The target is an SMI1/KNR4 family protein from the gut bacterium Collinsella aerofaciens, and the binder is a nanobody. Nothing here has been measured: the structures and the effects of every replacement are computed predictions.

The target chain reads: MSDVYQGLSGLPNFRCLGAADSGAITEAEAKLGLSFSKEYRSYLESCSFASVNGHELTGICKSPRLDVVGATRAERGNWPDIDPAWYVLERTGVDGIVAWQDADGIVYFSIPGSGYMVVCDSLLEYVKR

The starting nanobody reads: EVQLVESGGGVVQPGGSLRLSCAASGSISESSIWAWYRQAPGKQRELVALITSRGKTKSADSVKGRFTISRVNAKDTVYLQMNSLRPEDTALYYCYMRDYYGYTDSEYWGQGTLVTVSS

A model of the two together, with the target as the first chain:
């Protein structure tokens, strides 16, 4: 059982769908042309999708809004200067803010009118907020 | 209450070096991420470099290999070593820190320190 799953499961209102197939995770990376952080990959290996503490994380799922490939492709269209190595961690639904993550696990916001702001350095720290 | 105080800006010739420092006044949690941003006249503010609580660093491509961010946790201080400076690096440089311990999420900005690279 992963440390990421244990951390998520200790937070309020945790819901987790079954693990994503390892091949599907690798295929998502290939489709996006990037690498997931070790933490995000571990999350997907435990939960194809999760919601927790008021956050709806992207994952490997049928909903285009929550599917990491679909969400990232859509938001790259909205943020044409975004780093191509960043994938969408959460489409927050607040003020047009999007949370992105890179391969090192660093989390960034894209904020309309303000640009890109560094937020924190892990998925677990992100969802505590 | 936390305040960030920058120093080290100034006028330097192309190819020169400067070291910016940013010290926090007040208590800083172990769950903090620090960054330097810069803003040139007429341009959007851009991220230059960041350093995580565990010491992982990242730099913008435009400064990679020339600028190095570092932190000294015992002093609540972050540095930006700027080498091989170019006129295009002329900007107001801002220290930024985000403290995300527990359920808090507080961000702090310095007032900025001006760096001018000209002959």
């Amino acid at each position: 059982m992963s440390d990421v799953y244990q951390g998520l499961s200790g937070l309020p209102n945790f819901r987790c769908l079954g693990a994503a197939d390892s091949g599907a995770i690798t295929e998502a990376e290939a489709k996006l042309g990037l690498s997931f952080s070790k933490e995000y990959r571990s999350y997907l290996e435990s939960c194809s999708f999760a919601s927790v503490n008021g956050h709806e994380l992207t994952g490997i799922c049928k909903s285009p809004r929550l599917d990491v490939v679909g969400a990232t492709r859509a938001e790259r269209g909205n943020w044409p200067d975004i780093d191509p190595a960043w994938y969408v961690l959460e489409r927050t639904g607040v003020d047009g803010i999007v949370a992105w993550q890179d391969a090192d696990g660093i989390v960034y916001f894209s904020i309309p009118g303000s640009g890109y702001m560094v937020v924190c350095d892990s998925l677990l720290e992100y969802v505590k907020r | 209450e936390v305040q960030l105080v920058e120093s080290g800006g100034g006028v330097v010739q192309p190819g020169g070096s400067l070291r910016l420092s940013c010290a926090a006044s007040g208590s800083i949690s172990e769950s903090s991420i620090w960054a330097w941003y810069r803003q040139a006249p007429g341009k959007q503010r851009e991220l230059v470099a960041l350093i995580t609580s565990r010491g992982k660093t990242k730099s913008a491509d435009s400064v990679k290999g020339r600028f190095t961010i570092s932190r000294v946790n015992a002093k609540d201080t972050v540095y930006l070593q700027m080498n091989s400076l170019r006129p295009e690096d002329t900007a107001l440089y801002y220290c930024y820190m985000r403290d995300y311990y527990g359920y808090t999420d507080s961000e702090y900005w310095g007032q900025g320190t001006l760096v001018t690279v000209s002959s």

Residues are numbered sequentially along each chain, so antibody numbering schemes don't apply.

In the starting model, the nanobody lies against a target strand running through Met117, Val118 and Cys120, with charged residues around it. Binder Leu50 rests on target Ile106, Tyr108 and Val118, while binder Ile33 covers Val118 and Cys120. Binder Tyr96 touches Met117 and Val118, and its side chain hydrogen-bonds to the backbone of Val118. Binder Tyr37 makes similar side-chain bonds to the backbone of Tyr116 and Val118. Around this core, binder Lys58 forms salt bridges with target Asp102 and Asp104, Lys56 pairs with Asp104, and Asp105 pairs with Arg129. Binder Tyr100 reaches Cys120, Asp121 and Glu125. Each mutant below is compared with the working design, meaning the best one so far.

Q: What happens with p.Thr52Tyr/p.Lys58Arg, two replacements in CDR2?

A: The mutant is strongly disfavored by the calculation, and the working design stays as it is. Thr52 sits against target Ile106 and Asp121, and Lys58 holds Asp102 and Asp104. The mutant's predicted complex is too uncertain to show new contacts. Arginine keeps the positive charge, so the bulk of tyrosine at 52 may be the larger problem, but the pair doesn't separate the two.

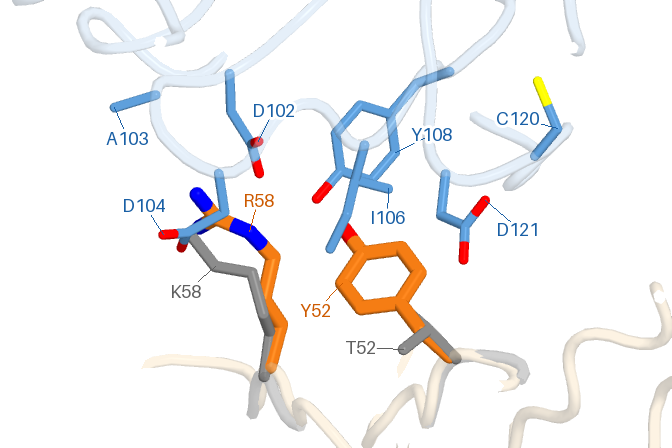
p.Thr52Tyr/p.Lys58Arg laid onto the earlier design's pose, with the old side chains in gray, the new ones in orange and target residues, including Asp102, Asp104, Ile106 and Asp121, in blue. These views use one predicted model apiece and draw its polar contacts as dashes; a bond that most other predictions lack is treated as absent in the text.

Q: Can CDR2 and CDR3 take new charges, as in p.Leu50Glu/p.Tyr103Arg?

A: This mutant is predicted to be very damaging and is not carried forward. Leu50 lies on target Ile106, Tyr108 and Val118, whereas Tyr103 only grazes Lys128. No reliable arrangement emerges for the mutant. A likely reason is that glutamate brings a charge into a largely hydrophobic contact, though arginine near Lys128 could also contribute.

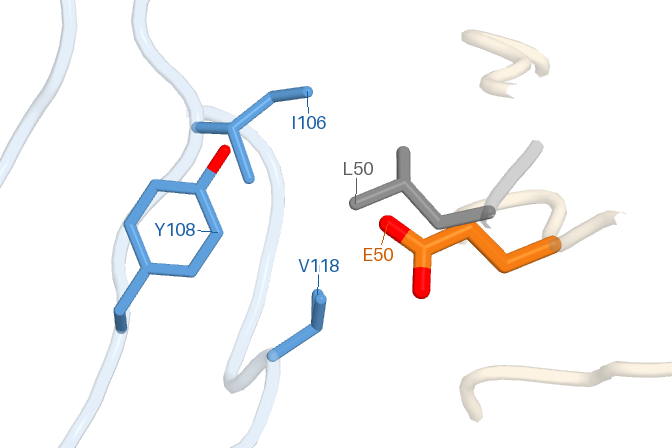
p.Leu50Glu beside target residues Ile106, Tyr108 and Val118.

Q: What if position 50 stays hydrophobic, in p.Leu50Met/p.Arg54Pro?

A: The mutant is far inferior by the score, leaving the working design unchanged. Leu50 has the same three target neighbors as before, and Arg54 makes only light contact with Asp121. The model gives no trustworthy view of the new side chains. Methionine is hydrophobic too, so lost greasiness can't explain the result, and the contacts leave the cause open.

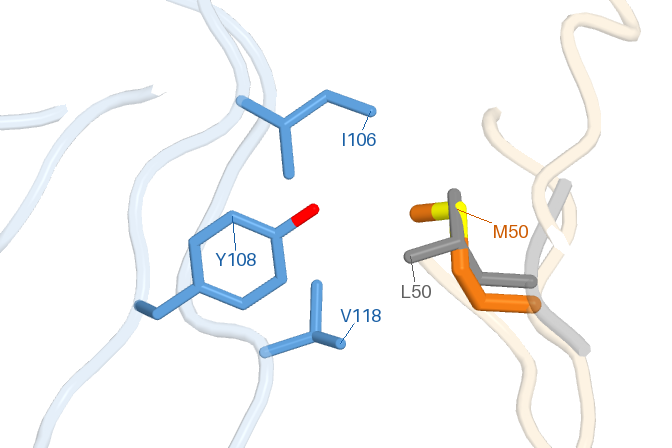
p.Leu50Met beside target residues Ile106, Tyr108 and Val118.

Q: How does a smaller hydrophobic residue do at 50, in p.Leu50Val/p.Tyr96Ile?

A: It is predicted to weaken binding greatly, and the working design stands. Leu50 covers Ile106, Tyr108 and Val118 on the target, while Tyr96 touches Met117 and Val118 and hydrogen-bonds to the Val118 backbone. The mutant's placement is unclear. Isoleucine has no side-chain group for that hydrogen bond, which may account for part of the loss; valine's share is unknown.

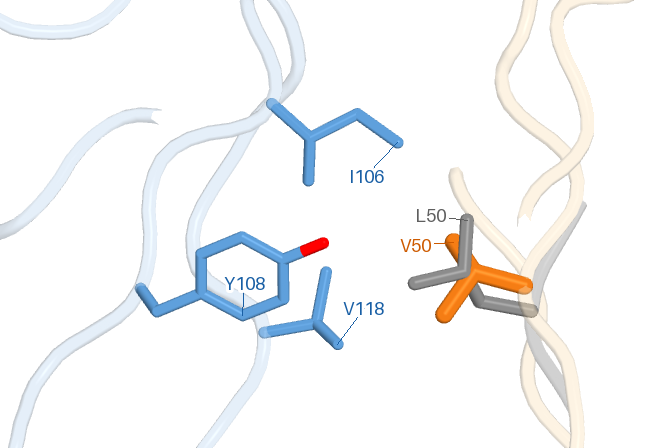
p.Leu50Val beside target residues Ile106, Tyr108 and Val118.

Q: What do two modest CDR1 replacements do, in p.Ser31Thr/p.Ile33Val?

A: The mutant is favored by the calculation, by a clear margin, and becomes the working design. Ser31 has no steady target contact, and Thr31 only skims Glu125 and Arg129. Val33 keeps Val118 but gives up Cys120. Elsewhere, Thr52 gains a hydrogen bond to Asp121, and Arg54 now rests on Asp121 and bonds to it through its own backbone, while Tyr100 lets go of Cys120, Asp121 and Glu125. The gain may come from this resettling around Asp121, and neither replacement can be credited alone.

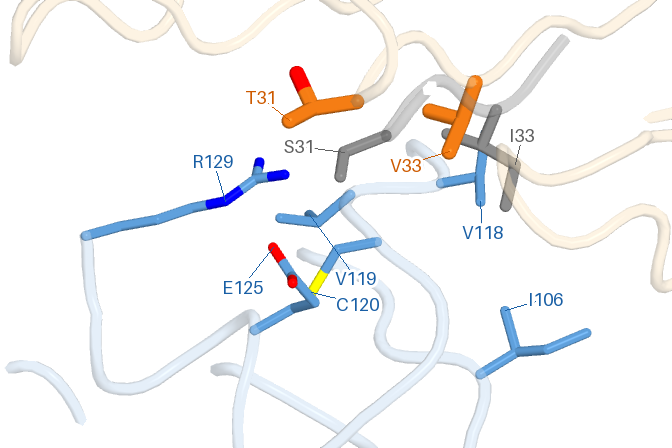
p.Ser31Thr/p.Ile33Val with target residues including Val118, Cys120, Glu125 and Arg129.

Q: Does an aromatic residue suit position 50, in p.Leu50Tyr/p.Glu107Lys?

A: The mutant is strongly disfavored by the calculation, so the previous working design is kept. Leu50 now rests on target Tyr108 and Val118, and Glu107 barely meets Met117. The mutant's pose can't be read with confidence. Tyrosine is larger than leucine and may not fit the same space, but the charge reversal at 107 clouds the verdict.

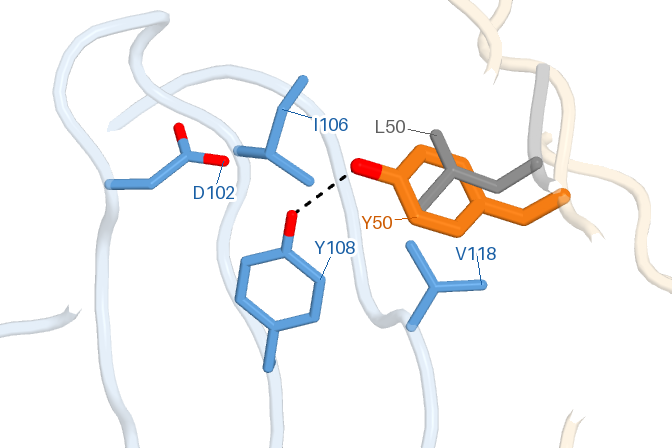
p.Leu50Tyr with target residues Asp102, Ile106, Tyr108 and Val118.

Q: What follows from p.Ala35Ile/p.Arg54Lys?

A: This mutant is predicted to be severely harmful and is dropped. Ala35 only brushes target Val118, while Arg54 lies on Asp121, forms a salt bridge with it and bonds to it through its backbone. The predicted complex is too unsure to show what replaces these contacts. Lysine retains the positive charge, so the added bulk of isoleucine at 35 is one possible cause, unproven here.

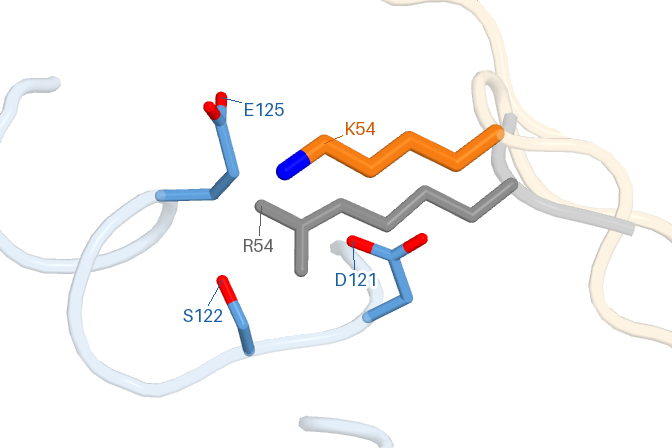
p.Arg54Lys with target residues Asp121, Ser122 and Glu125.

Q: What about CDR3 positions that don't steadily touch the target, in p.Asp99Gln/p.Tyr103Gly?

A: The mutant is predicted to be advantageous, a plain improvement, and takes over as the working design. Neither position has a steady target contact before or after. The one notable gain lies elsewhere, where Val33 now reaches Cys120 as well as Val118. The contacts don't explain why the score improves, nor which replacement matters.

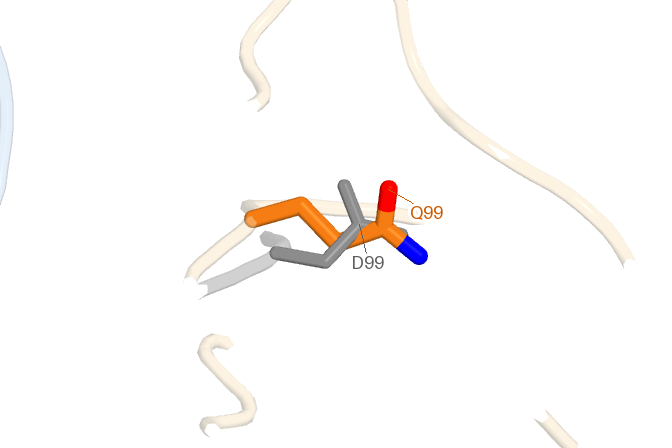
p.Asp99Gln, with no target residue close enough to be drawn.

Q: Can both positions become acidic, in p.Thr52Asp/p.Tyr100Asp?

A: The mutant is far inferior by the score, and the working design is retained. Thr52 rests on target Ile106 and Asp121 and hydrogen-bonds to Asp121; Tyr100 now lies on Arg129. No dependable pose is available for the mutant. Asp52 would put a negative charge near the negative Asp121, a plausible source of repulsion, though the change at 100 may matter too.

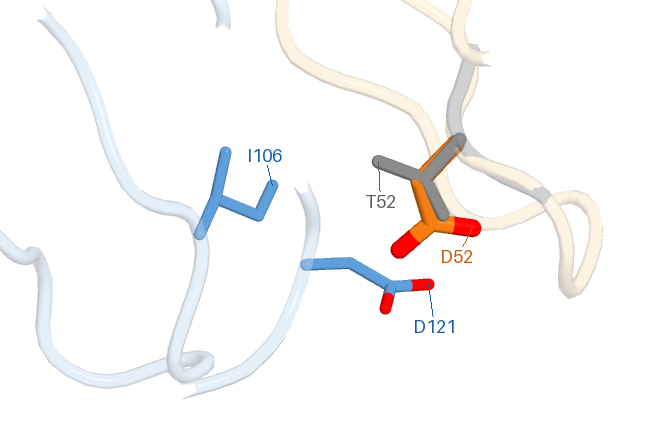
p.Thr52Asp laid onto the earlier design's pose, with target residues Ile106 and Asp121.

Q: What becomes of two polar interactions in p.Tyr96Ile/p.Asp105Gln?

A: It is predicted to weaken binding by a wide margin and goes no further. Tyr96 still touches Met117 and Val118 and bonds to the Val118 backbone, while Asp105 forms a salt bridge with target Arg129. The mutant's contacts can't be resolved. Isoleucine can't make the side-chain hydrogen bond and neutral glutamine can't make the salt bridge, so either loss, or both, could be to blame.

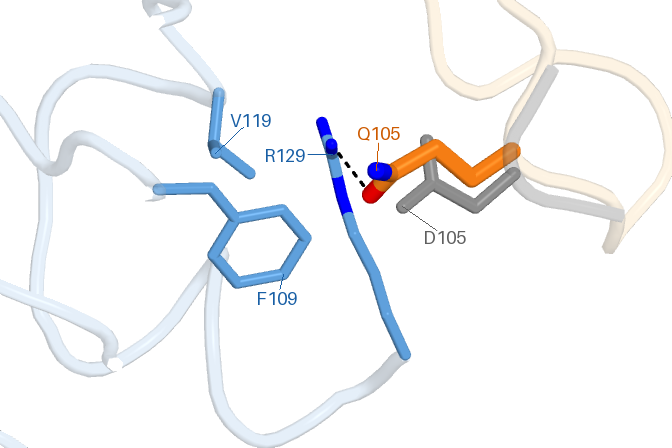
p.Asp105Gln with target residues Phe109, Val119 and Arg129.

Q: Can a new charge at 100 accompany a small polar residue at 50, in p.Leu50Ser/p.Tyr100Arg?

A: The mutant is predicted to be highly damaging, so the working design holds. Here the contacts can be read: Ser50 keeps Val118 but loses Tyr108. Arg100 gains a salt bridge with target Glu125, yet it also lies against the positively charged Lys128 and Arg129. Serine's smaller, polar side chain probably gives up hydrophobic contact, and the new salt bridge doesn't rescue the pair.

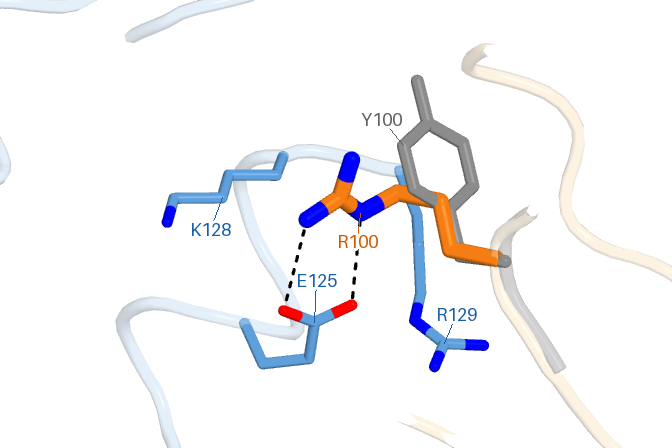
p.Tyr100Arg with target residues Glu125, Lys128 and Arg129.

Q: Is a longer acid at 105 workable in p.Tyr96Leu/p.Asp105Glu?

A: The mutant is strongly disfavored by the calculation and is set aside. Glu105 keeps both its packing on Arg129 and its salt bridge. Leu96, however, only lightly meets Met117 and loses the bond to the Val118 backbone. Val33 also loses Cys120, and Tyr37 loses its own bond to Val118. Since the salt bridge survives, the missing tyrosine is the likelier culprit, though not an isolated one.

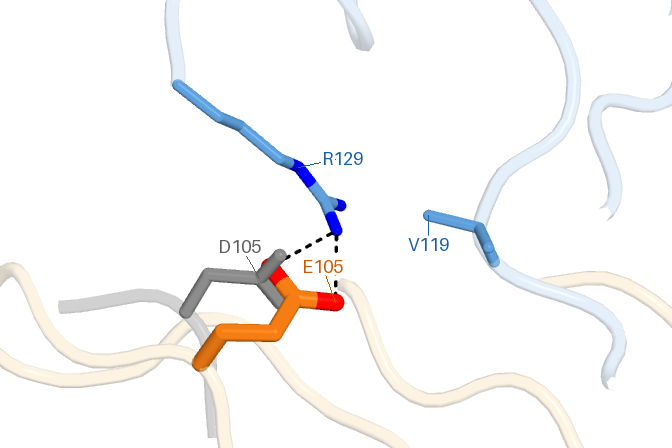
p.Asp105Glu with target residues Val119 and Arg129.

Q: Will another aromatic residue serve at 96, in p.Arg54Lys/p.Tyr96Trp?

A: This mutant is far inferior by the score, and the working design is unchanged. Trp96 still rests on Val118 but loses Met117 and the backbone hydrogen bond. Tyr37 loses its contacts with Tyr116, Met117 and Val118. Arg54, which has a salt bridge with Asp121 and a hydrogen bond to Ser122, gives way to a lysine that only grazes both. Aromatic character alone seems not to be enough at 96, although Lys54 may add to the loss.

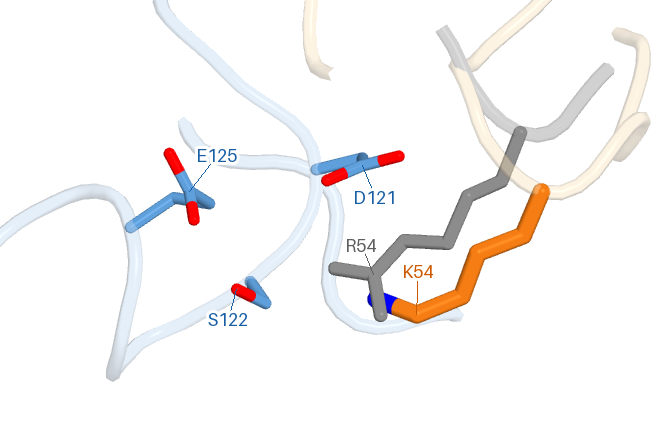
p.Arg54Lys with target residues Asp121, Ser122 and Glu125.

Q: How does p.Arg54Asn/p.Tyr96Leu compare?

A: It is predicted to be badly harmful, and nothing is carried forward. Asn54 makes only slight contact with Asp121, without the salt bridge or the bond to Ser122. Leu96 grazes Met117 and Val118 and no longer bonds to the backbone. Thr52 also loses its bond to Asp121. Asparagine is shorter and uncharged, which fits the loss at 54, but both positions weaken together.

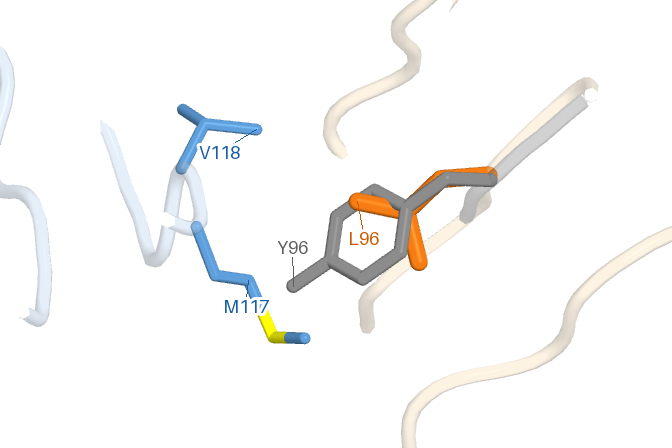
p.Tyr96Leu with target residues Met117 and Val118.

Q: Finally, what does p.Lys56His/p.Tyr96Val do?

A: The mutant is predicted to weaken binding greatly, and the working design remains in place. Lys56 hydrogen-bonds to the backbone of Asp104 and Asp121 and rests on Ile106 and Asp121; His56 keeps no steady contact. Val96 loses all of tyrosine's contacts too. Both new side chains are shorter, which may leave them out of reach, and the pair can't divide the blame.

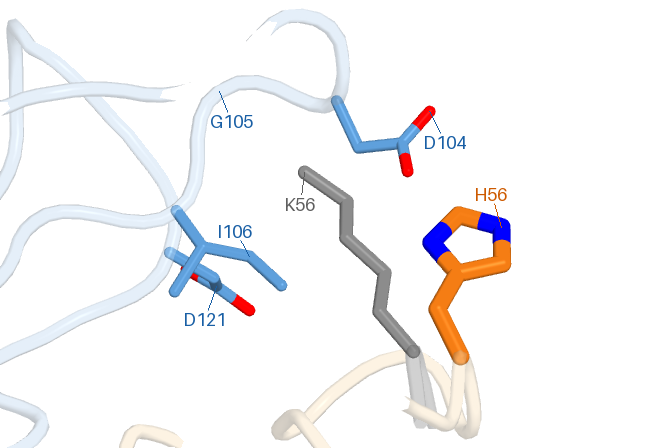
p.Lys56His with target residues Asp104, Gly105, Ile106 and Asp121.

The best design overall is therefore the starting nanobody with p.Ser31Thr/p.Ile33Val/p.Asp99Gln/p.Tyr103Gly, and it is predicted to be far superior to the start. Its sequence reads: EVQLVESGGGVVQPGGSLRLSCAASGSISETSVWAWYRQAPGKQRELVALITSRGKTKSADSVKGRFTISRVNAKDTVYLQMNSLRPEDTALYYCYMRQYYGGTDSEYWGQGTLVTVSS

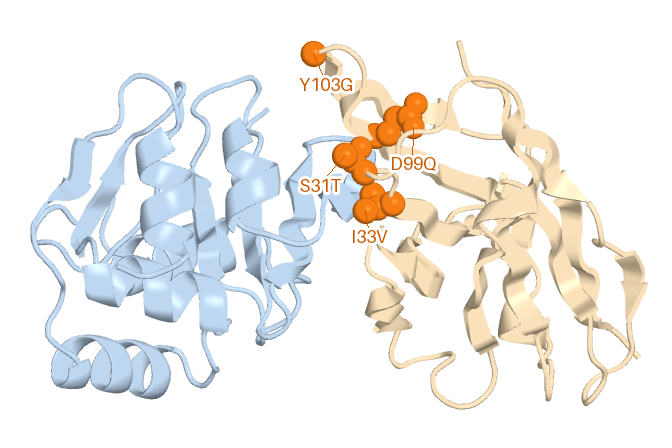
The whole final complex, with the target in pale blue, the binder in pale orange and the side chains that differ from the start as orange spheres.

What does this target want from a binder? The predictions favor a hydrophobic center with charges matched around it. At 50, leucine facing Tyr108 and Val118 is the safest choice: acidic, small polar, aromatic and even other hydrophobic residues all fare badly, though always alongside a second replacement. At 96, tyrosine offers both packing and a side-chain hydrogen bond to the Val118 backbone, and no substitute tried there does well, again never alone. Valine at 33 is compatible with a better score.

Around that center, the target's acidic Asp102, Asp104 and Asp121 suit lysine at 58 and 56 and arginine at 54, while threonine fits beside Asp121 at 52. An acid at 105 answers Arg129; glutamate keeps that salt bridge, but its own effect remains unsettled. At 100, tyrosine is the choice to keep, since the mutants carrying aspartate or arginine there both score poorly. The predictions advise against burying charge at 50, placing an acid beside Asp121 or giving up Tyr96. Positions 99 and 103, away from steady contact, appear freer to change, with glutamine and glycine favored as a pair.